Interviewer: A methionine on a helix lies amid this site on a PRTase-CE domain-containing protein from Clostridium beijerinckii. The binder is a nanobody, numbered sequentially along its chain.

The target is: MNVIGNDDLNNALEIAYSKLMRKAIEKGTRIKGDNTLFAGIGEGGKSGSMISYHFRIMNELSEENFLSDETFKYIEKGLVENIILVDDILSTGSQAKKEIEEITKHVLSLGVKNIFLLTVCGMCDGIKMVEDETKAYVFSAFEYSKDDTVMSLDSRFYEGIAYEKRKIIQNRIKQYGNICNNKMPLGYGGIGALIAMYYRMV

The starting binder is: QVQLQESGGGLVQAGGSLRLSCAASGSISSINTMGWYRQAPGKEREFVAAIIRSGIIDYADSVKGRFTISRDNAKNTVYLQMNSLKPEDTAVYYCAVFTPSSDDFDYWGQGTQVTVSS

Here is the predicted structure of the unmutated complex.
């Protein structure tokens, strides 16, 4: 059984960043340290999120490159053109949409032109919803459909298991996921952890 | 500062092959993505291929199956093997390095001309 580790997380964020840079080049967007702030979203997403901290350390960035009460003054001065958000898992996209809308209402009138979201894993429907309903472009290292989750009884997770047993297993996983979700420090749903385990077993 | 030096371009007949290389020097973070872009006359610069430090690769659909990107991390060098070349591949090919750990988030070489004759 594999859980997403630090090396896997670094690789995923690097893949997502490469996709972002490819899009930025297509748009003719200048992304530099002096016009860009990073920010974490999701559980602990303001200034202390685990994924945001990890992204900063892996890239040798300073806290001055991240959105905070101190660096918001650069936005007020019109110096910031780009905000790059970092999250670990985007499932339905509802949480990400709310947080993007929160940030957007504070910054777009102050000269910010682009909002990007980097994720490790993203559900295709959630990605599409966020891109359709917000100003953000989303770049996920790994994209999944619901056929790749334990929530679909026809998913490959249940391959080789009799259909009656799939429902029993799914119900036990839902119960376990609810317990673990309440105790997980990063707020990862059981769906995210099971997706990662599923793909590592295949 | 990062400096990129491309080599290996030239003139080749359709169906032929070329190998591009690009050496990066200077202060590069240990975490970086290396890649290739190209720009034909009168067109915008377009993505060709990228490779992260661990070796995970992405290709543009137009070159998939014909081009192979690789890198040598000890030499900070990225390569592009271009097979089954077509006249549509004619362009200036640019080496790029992406890293958020420096003043600029992207660095570019001067470009090398690849010309594919029919």
């Amino acid at each position: 059984m594999n859980v997403i580790g630090n090396d896997d997380l670094n690789n995923a964020l690097e893949i997502a960043y490469s996709k972002l840079m490819r899009k930025a080049i297509e748009k003719g967007t200048r992304i530099k340290g002096d016009n860009t702030l990073f920010a974490g979203i999701g559980e602990g997403g303001k200034s202390g999120s685990m994924i945001s901290y990890h992204f900063r350390i892996m890239n040798e960035l300073s806290e001055e490159n991240f959105l905070s009460d101190e660096t918001f003054k650069y936005i007020e001065k019109g110096l910031v053109e780009n905000i790059i958000l970092v999250d670990d898992i985007l499932s339905t996209g509802s949480q990400a949409k709310k947080e993007i809308e929160e940030i957007t209402k504070h910054v777009l009138s102050l000269g910010v032109k682009n909002i990007f979201l980097l994720t490790v894993c993203g559900m295709c429907d959630g990605i599409k919803m966020v891109e359709d309903e917000t100003k953000a472009y989303v770049f996920s290292a790994f994209e999944y459909s619901k056929d790749d989750t334990v929530m679909s009884l026809d998913s490959r997770f249940y391959e080789g298991i009799a259909y009656e047993k799939r429902k029993i297993i799914q119900n036990r996983i839902k119960q376990y996921g609810n317990i673990c979700n309440n105790k997980m420090p990063l707020g990862y749903g059981g769906i995210g952890a099971l997706i990662a385990m599923y793909y590592r077993m295949v | 500062q990062v400096q990129l030096q491309e080599s290996g371009g030239g003139l080749v007949q359709a169906g032929g092959s070329l190998r591009l290389s690009c050496a990066a020097s200077g202060s590069i973070s240990s975490i970086n993505t290396m890649g290739w872009y190209r720009q034909a006359p009168g067109k915008e610069r377009e993505f060709v291929a990228a490779i992260i430090r661990s070796g995970i690769i992405d290709y543009a659909d137009s070159v998939k199956g014909r081009f192979t990107i690789s890198r040598d991390n000890a030499k900070n060098t990225v390569y592009l093997q271009m097979n089954s070349l077509k006249p549509e591949d004619t362009a200036v090919y640019y080496c790029a390095v992406f890293t958020p750990s420096s003043d600029d988030f992207d660095y570019w070489g001067q470009g090398t001309q690849v010309t594919v004759s029919s």

What kind of evidence is there?

Designer: Every structure and outcome here is computed, and none comes from a binding measurement. Each design makes swaps in the running best binder and replaces it only by scoring above it.

Interviewer: First comes p.Ile57Thr + p.Pro100Ile. Ile57 has no steady contact, while Pro100, in CDR3, rests against target Tyr17 and Asn59. What happens?

Designer: The modelled interface improves, so both carry forward. Ile100 additionally reaches target Phe38, Phe55 and Leu61, and binder Thr99 gains a backbone hydrogen bond to target Tyr17. Thr57 stays uninvolved, so filling that hydrophobic pocket is the likelier cause.

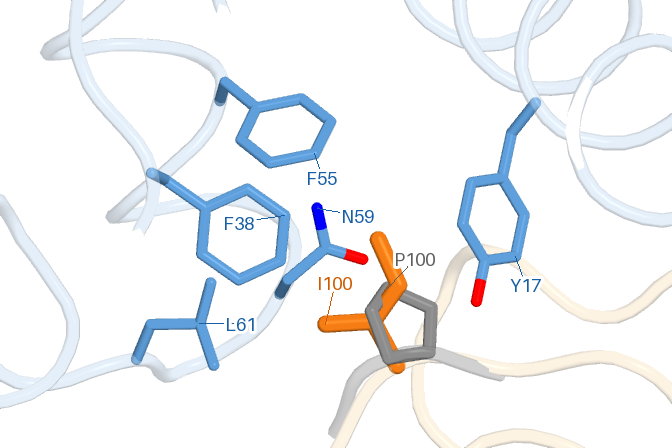
The p.Pro100Ile swap, old side chain gray and new orange, with target Tyr17, Phe38, Phe55, Asn59 and Leu61 in blue. These views use one predicted model apiece and draw its polar contacts as dashes; the text follows the consensus of the predictions, so the two can differ.

Interviewer: And p.Asp103Gly? That aspartate shares a backbone-to-backbone hydrogen bond with target Gly33.

Designer: It scores level with the running best. The bond survives, suggesting the side chain contributes little.

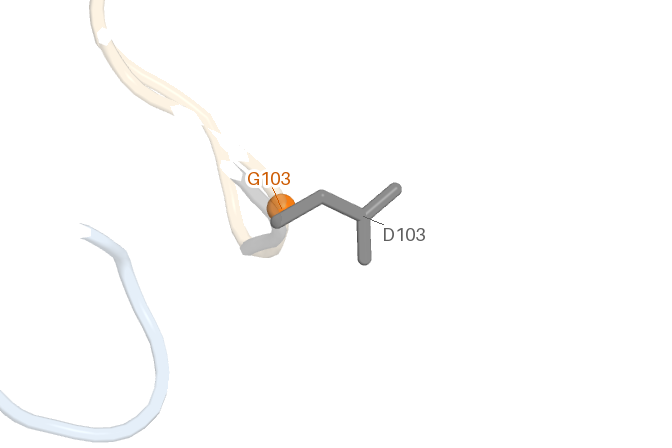
The p.Asp103Gly swap, with no target residue near enough to draw.

Interviewer: What about p.Asn32Gln + p.Asp103Pro, where the old backbones bond to target Glu14 and Gly33, respectively?

Designer: The predicted effect is positive, and both stay. Gln32 lies against Glu14, binder Arg53 gains a salt bridge to it, and Pro103 keeps the Gly33 bond. Proline may stiffen the loop, but neither swap can be credited alone.

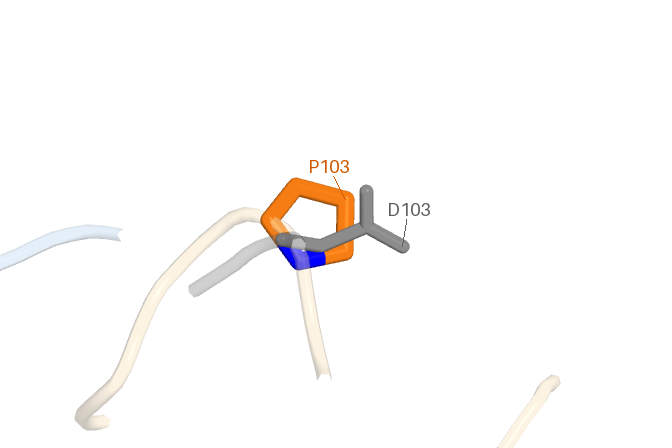
The p.Asp103Pro swap, with no target residue within drawing range.

Interviewer: Next is p.Arg53Lys + p.Thr99Trp. Arg53, in CDR2, holds target Glu14 by a salt bridge and a backbone bond, and Thr99 bonds to target Tyr17.

Designer: That scores far below the running best. Lys53 only grazes Glu14, and Trp99 has no lasting contact. Keeping the charge apparently does not preserve arginine's geometry, though either loss could matter.

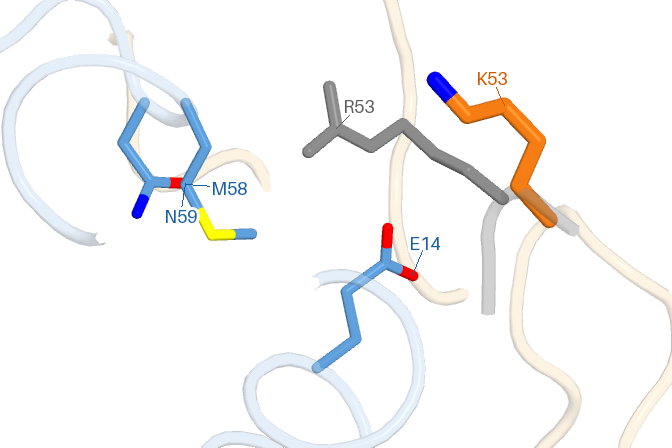
The p.Arg53Lys swap beside target Glu14, Met58 and Asn59.

Interviewer: How about p.Thr33Phe + p.Phe105Leu? Thr33, in CDR1, touches target Ser18. Phe105, in CDR3, nestles among target Met21, Phe38 and the Ile31 to Gly33 loop.

Designer: The modelled interface deteriorates sharply. Leu105 retains only target Ile31 and Lys32. Phe33 adds target Tyr17 and Met21, but binder Gln32 and Arg53 lose contacts with Glu14. Plausibly one swap underfills a pocket while the other displaces its neighbors.

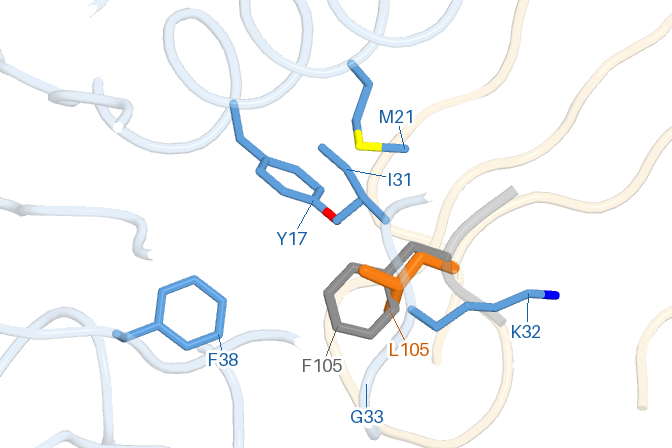
The p.Phe105Leu swap among target Tyr17, Met21, Ile31, Lys32, Gly33 and Phe38.

Interviewer: And p.Asp106Leu, where the CDR3 aspartate leans on target Met21?

Designer: It scores above the running best and is kept. Leu106 meets target Ile25, and binder Thr33 gains a hydrogen bond to target Ser18. This greasy helix face probably suits leucine better than a carboxylate, which prefers water.

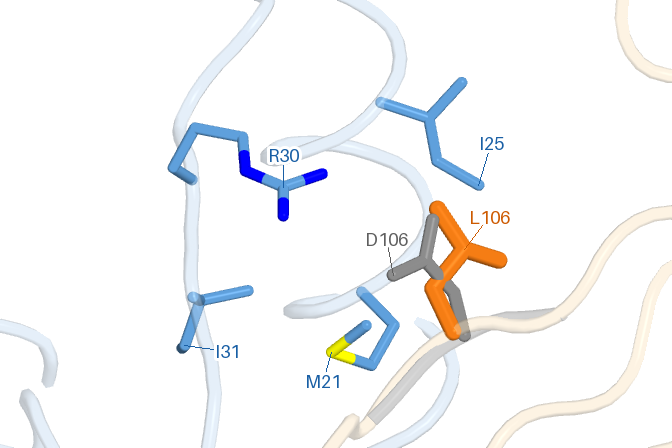
The p.Asp106Leu swap near target Met21, Ile25, Arg30 and Ile31.

Interviewer: Take p.Ile100Met + p.Ser101Gly. Ile100 occupies the aromatic pocket, and Ser101 skims target Asn59, Glu60 and Leu61.

Designer: The predicted effect is neutral. Met100 keeps the pocket contacts and adds Leu61, while Gly101 loses touch. Either hydrophobic side chain seems adequate at 100.

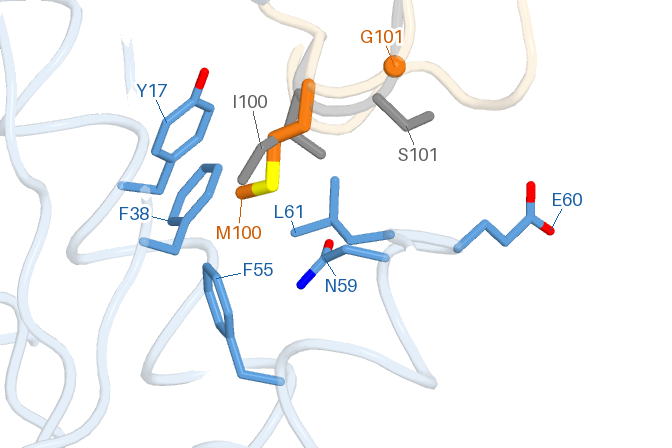
The p.Ile100Met + p.Ser101Gly swaps with target Tyr17, Phe38, Phe55 and Asn59 to Leu61.

Interviewer: What does p.Ser101Asp do at that lightly touching position?

Designer: The design scores about the same. Asp101 sits near the like charge of target Glu60, but water may screen the repulsion.

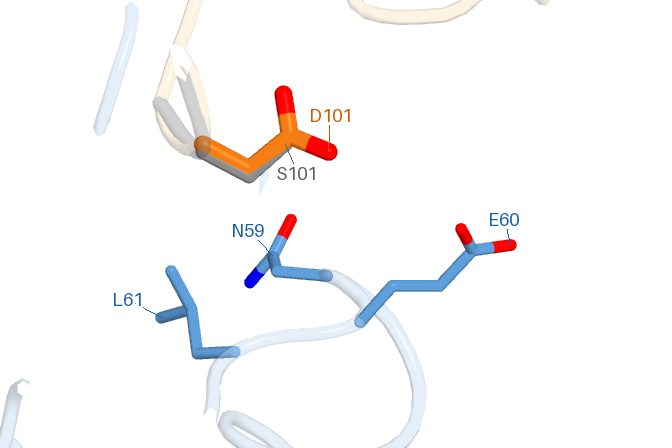
The p.Ser101Asp swap beside target Asn59, Glu60 and Leu61.

Interviewer: Then p.Thr99Val + p.Leu106Arg? Thr99 has its backbone bond to target Tyr17, and Leu106 touches target Ile25.

Designer: Here the predicted effect is negative. Arg106 lies along target Met21 and Ile25, and Val99 lacks the bond. Charge on a hydrophobic surface, a shifted loop, or both could be responsible.

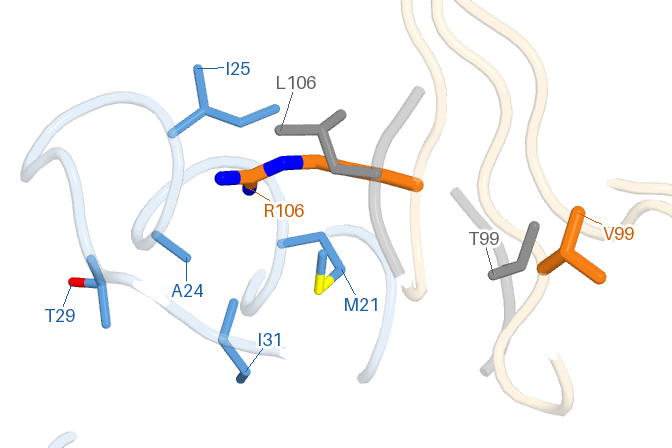
The p.Thr99Val + p.Leu106Arg swaps with target Met21, Ala24, Ile25, Thr29 and Ile31.

Interviewer: Consider p.Ser54Asn + p.Ser101Arg. Ser54, in CDR2, hydrogen-bonds to target Asn11, and Ser101 brushes the target around Glu60.

Designer: The modelled interface holds steady. Arg101 forms a salt bridge with Glu60, while Asn54 touches Asn11 without the bond. These changes may cancel, or both may matter little.

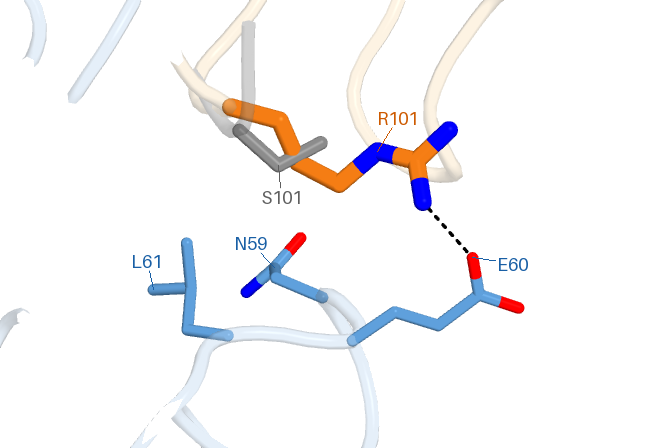
The p.Ser101Arg swap near target Asn59, Glu60 and Leu61.

Interviewer: And p.Ile56Leu + p.Ser101Lys, pairing that same serine with a CDR2 isoleucine that contacts target Asn11 and Ile15?

Designer: It ties with the running best, roughly. Lys101 bridges to target Glu60, and Leu56 keeps only Ile15. Since opposite charges at 101 fare alike, the bridge is probably worth little.

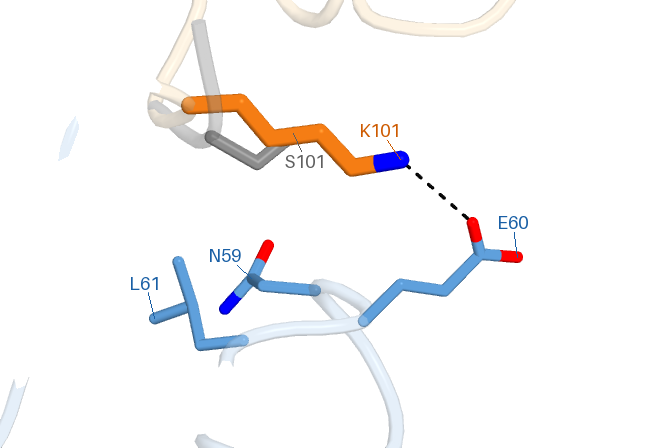
The p.Ser101Lys swap with target Asn59, Glu60 and Leu61.

Interviewer: What of p.Thr33Ala + p.Asp58Trp? Thr33 bonds to target Ser18, and Asp58, in CDR2, forms a salt bridge with target Arg22.

Designer: The design scores below the running best. Ala33 hardly reaches Ser18, and Trp58 spreads over target Ile15, Ser18 and Arg22. The added packing apparently cannot repay the lost polar interactions.

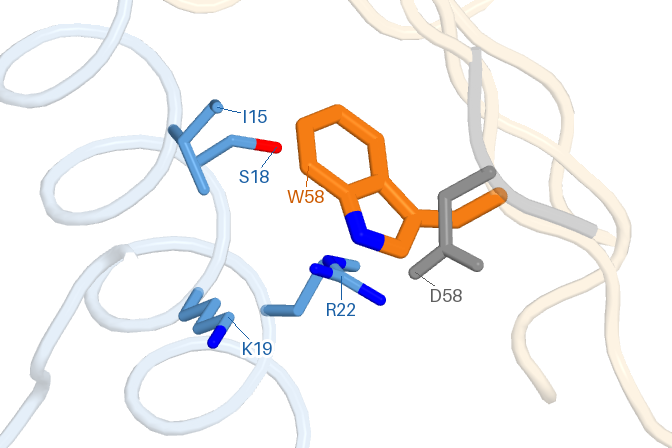
The p.Asp58Trp swap beside target Ile15, Ser18, Lys19 and Arg22.

Interviewer: How does p.Ser54Gln fare, replacing the serine bonded to target Asn11?

Designer: There is no appreciable predicted change. Gln54 rests on Asn11 without the hydrogen bond, which therefore looks dispensable.

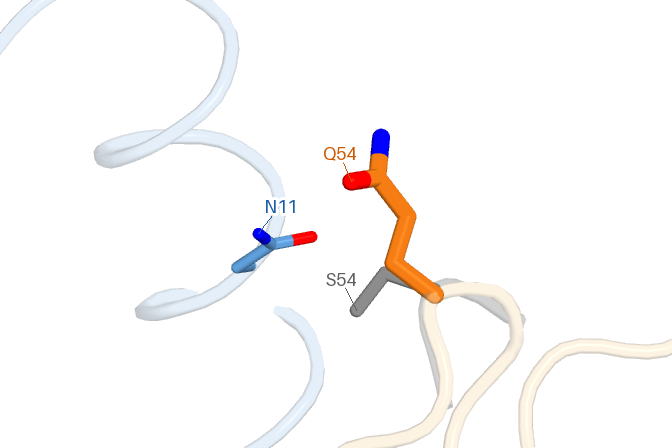
The p.Ser54Gln swap next to target Asn11.

Interviewer: Now p.Thr33Tyr + p.Phe105Asn. Thr33 engages target Ser18, and Phe105 spans target Met21, Thr36, Phe38 and the Ile31 loop.

Designer: The predicted effect is strongly negative. Tyr33 touches Ser18 without bonding. Asn105 hydrogen-bonds to target Tyr17 but packs only against target Ile31, probably a poor trade for a buried ring.

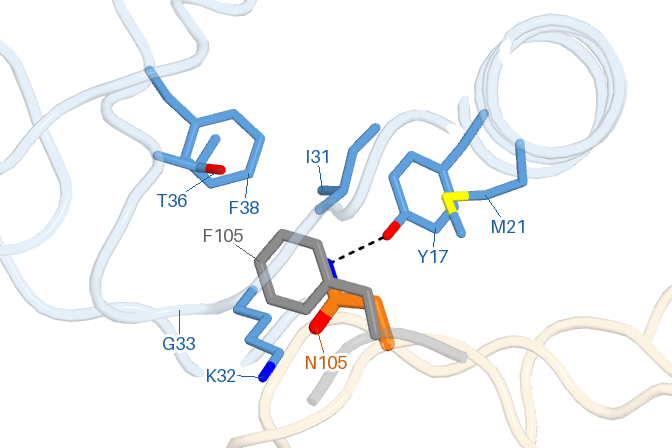
The p.Phe105Asn swap among target Tyr17, Met21, Ile31 to Gly33, Thr36 and Phe38.

Interviewer: And p.Gln32Ser + p.Thr33Leu in CDR1? Gln32 touches target Glu14 and bonds to target Asn59, while Thr33 has its Ser18 bond.

Designer: It scores far below the running best. Ser32 scarcely reaches target Glu14 and Tyr17, and Leu33 meets Ser18 with no hydroxyl to offer. Lost reach and lost hydrogen bonds may both contribute.

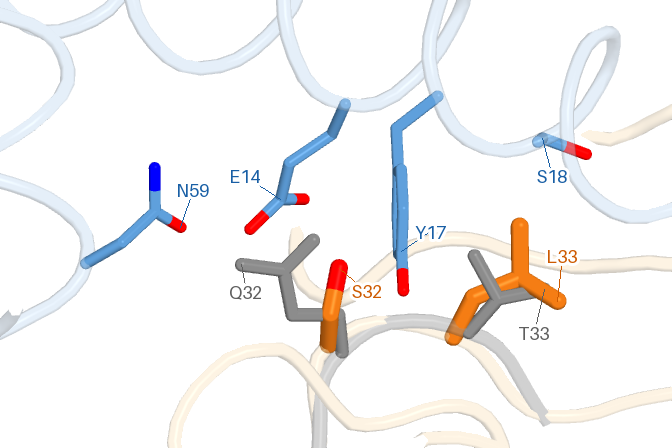
The p.Gln32Ser + p.Thr33Leu swaps with target Glu14, Tyr17, Ser18 and Asn59.

Interviewer: What about p.Phe98His + p.Phe105Asn? Phe98, in CDR3, covers target Ser18, Met21, Arg22 and Ile25, and Phe105 fills its pocket by the target loop.

Designer: The modelled interface deteriorates. His98 keeps only Met21. Asn105 bonds to target Tyr17 and the backbone of target Ile31 but loses most of the packing. Smaller, polar side chains seem to cover this surface poorly.

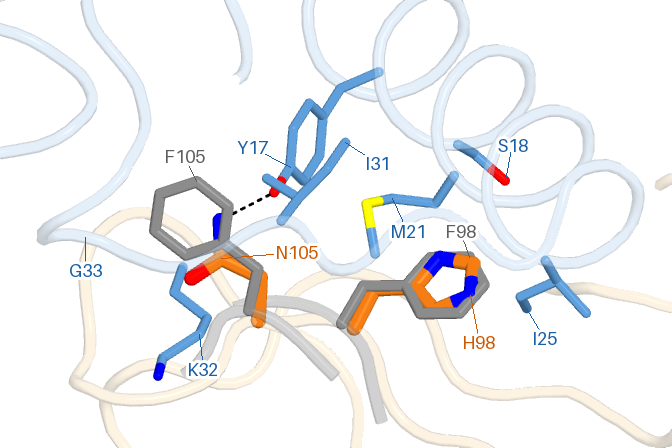
The p.Phe98His + p.Phe105Asn swaps with target Tyr17, Ser18, Met21, Ile25 and Ile31 to Gly33.

Interviewer: Which design is best overall?

Designer: The one carrying p.Asn32Gln + p.Ile57Thr + p.Pro100Ile + p.Asp103Pro + p.Asp106Leu. It scores far above the start, and its interface is predicted with confidence.

Its sequence is: QVQLQESGGGLVQAGGSLRLSCAASGSISSIQTMGWYRQAPGKEREFVAAIIRSGITDYADSVKGRFTISRDNAKNTVYLQMNSLKPEDTAVYYCAVFTISSPDFLYWGQGTQVTVSS

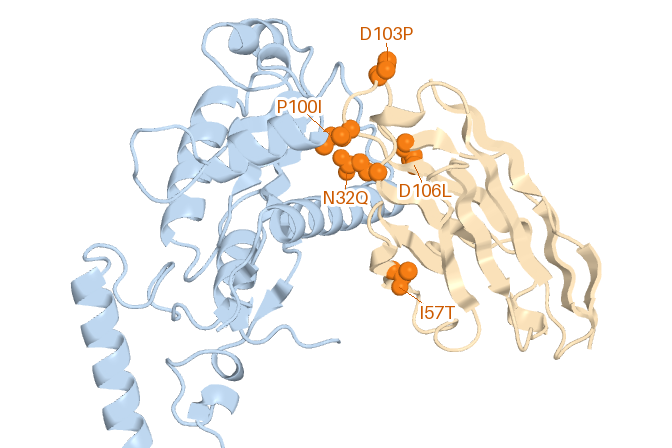
The final complex, target pale blue and binder pale orange, with side chains that differ from the start as orange spheres.

Interviewer: So what does this target want from a binder?

Designer: The predictions favor hydrophobic CDR3 side chains around target Tyr17, Met21, Ile25 and Phe38: phenylalanines at binder positions 98 and 105, isoleucine or methionine at 100, and leucine at 106. Framework Tyr37 and Trp108 also cover target Ile25, while the backbones of binder Thr99 and Pro103 tie the loop down.

Beside that patch, they favor well-fitted polar partners: binder Gln32 and Arg53 for target Glu14, binder Thr33 for target Ser18, and binder Asp58 for target Arg22. Binder positions 54 and 101 look tolerant.

They disfavor replacing binder Thr33, especially with something bulky, replacing Thr99, shrinking the phenylalanines, placing charge at 106, or giving up the salt bridges at 53 and 58. Most of those warnings come from paired swaps, so each position's share remains an inference.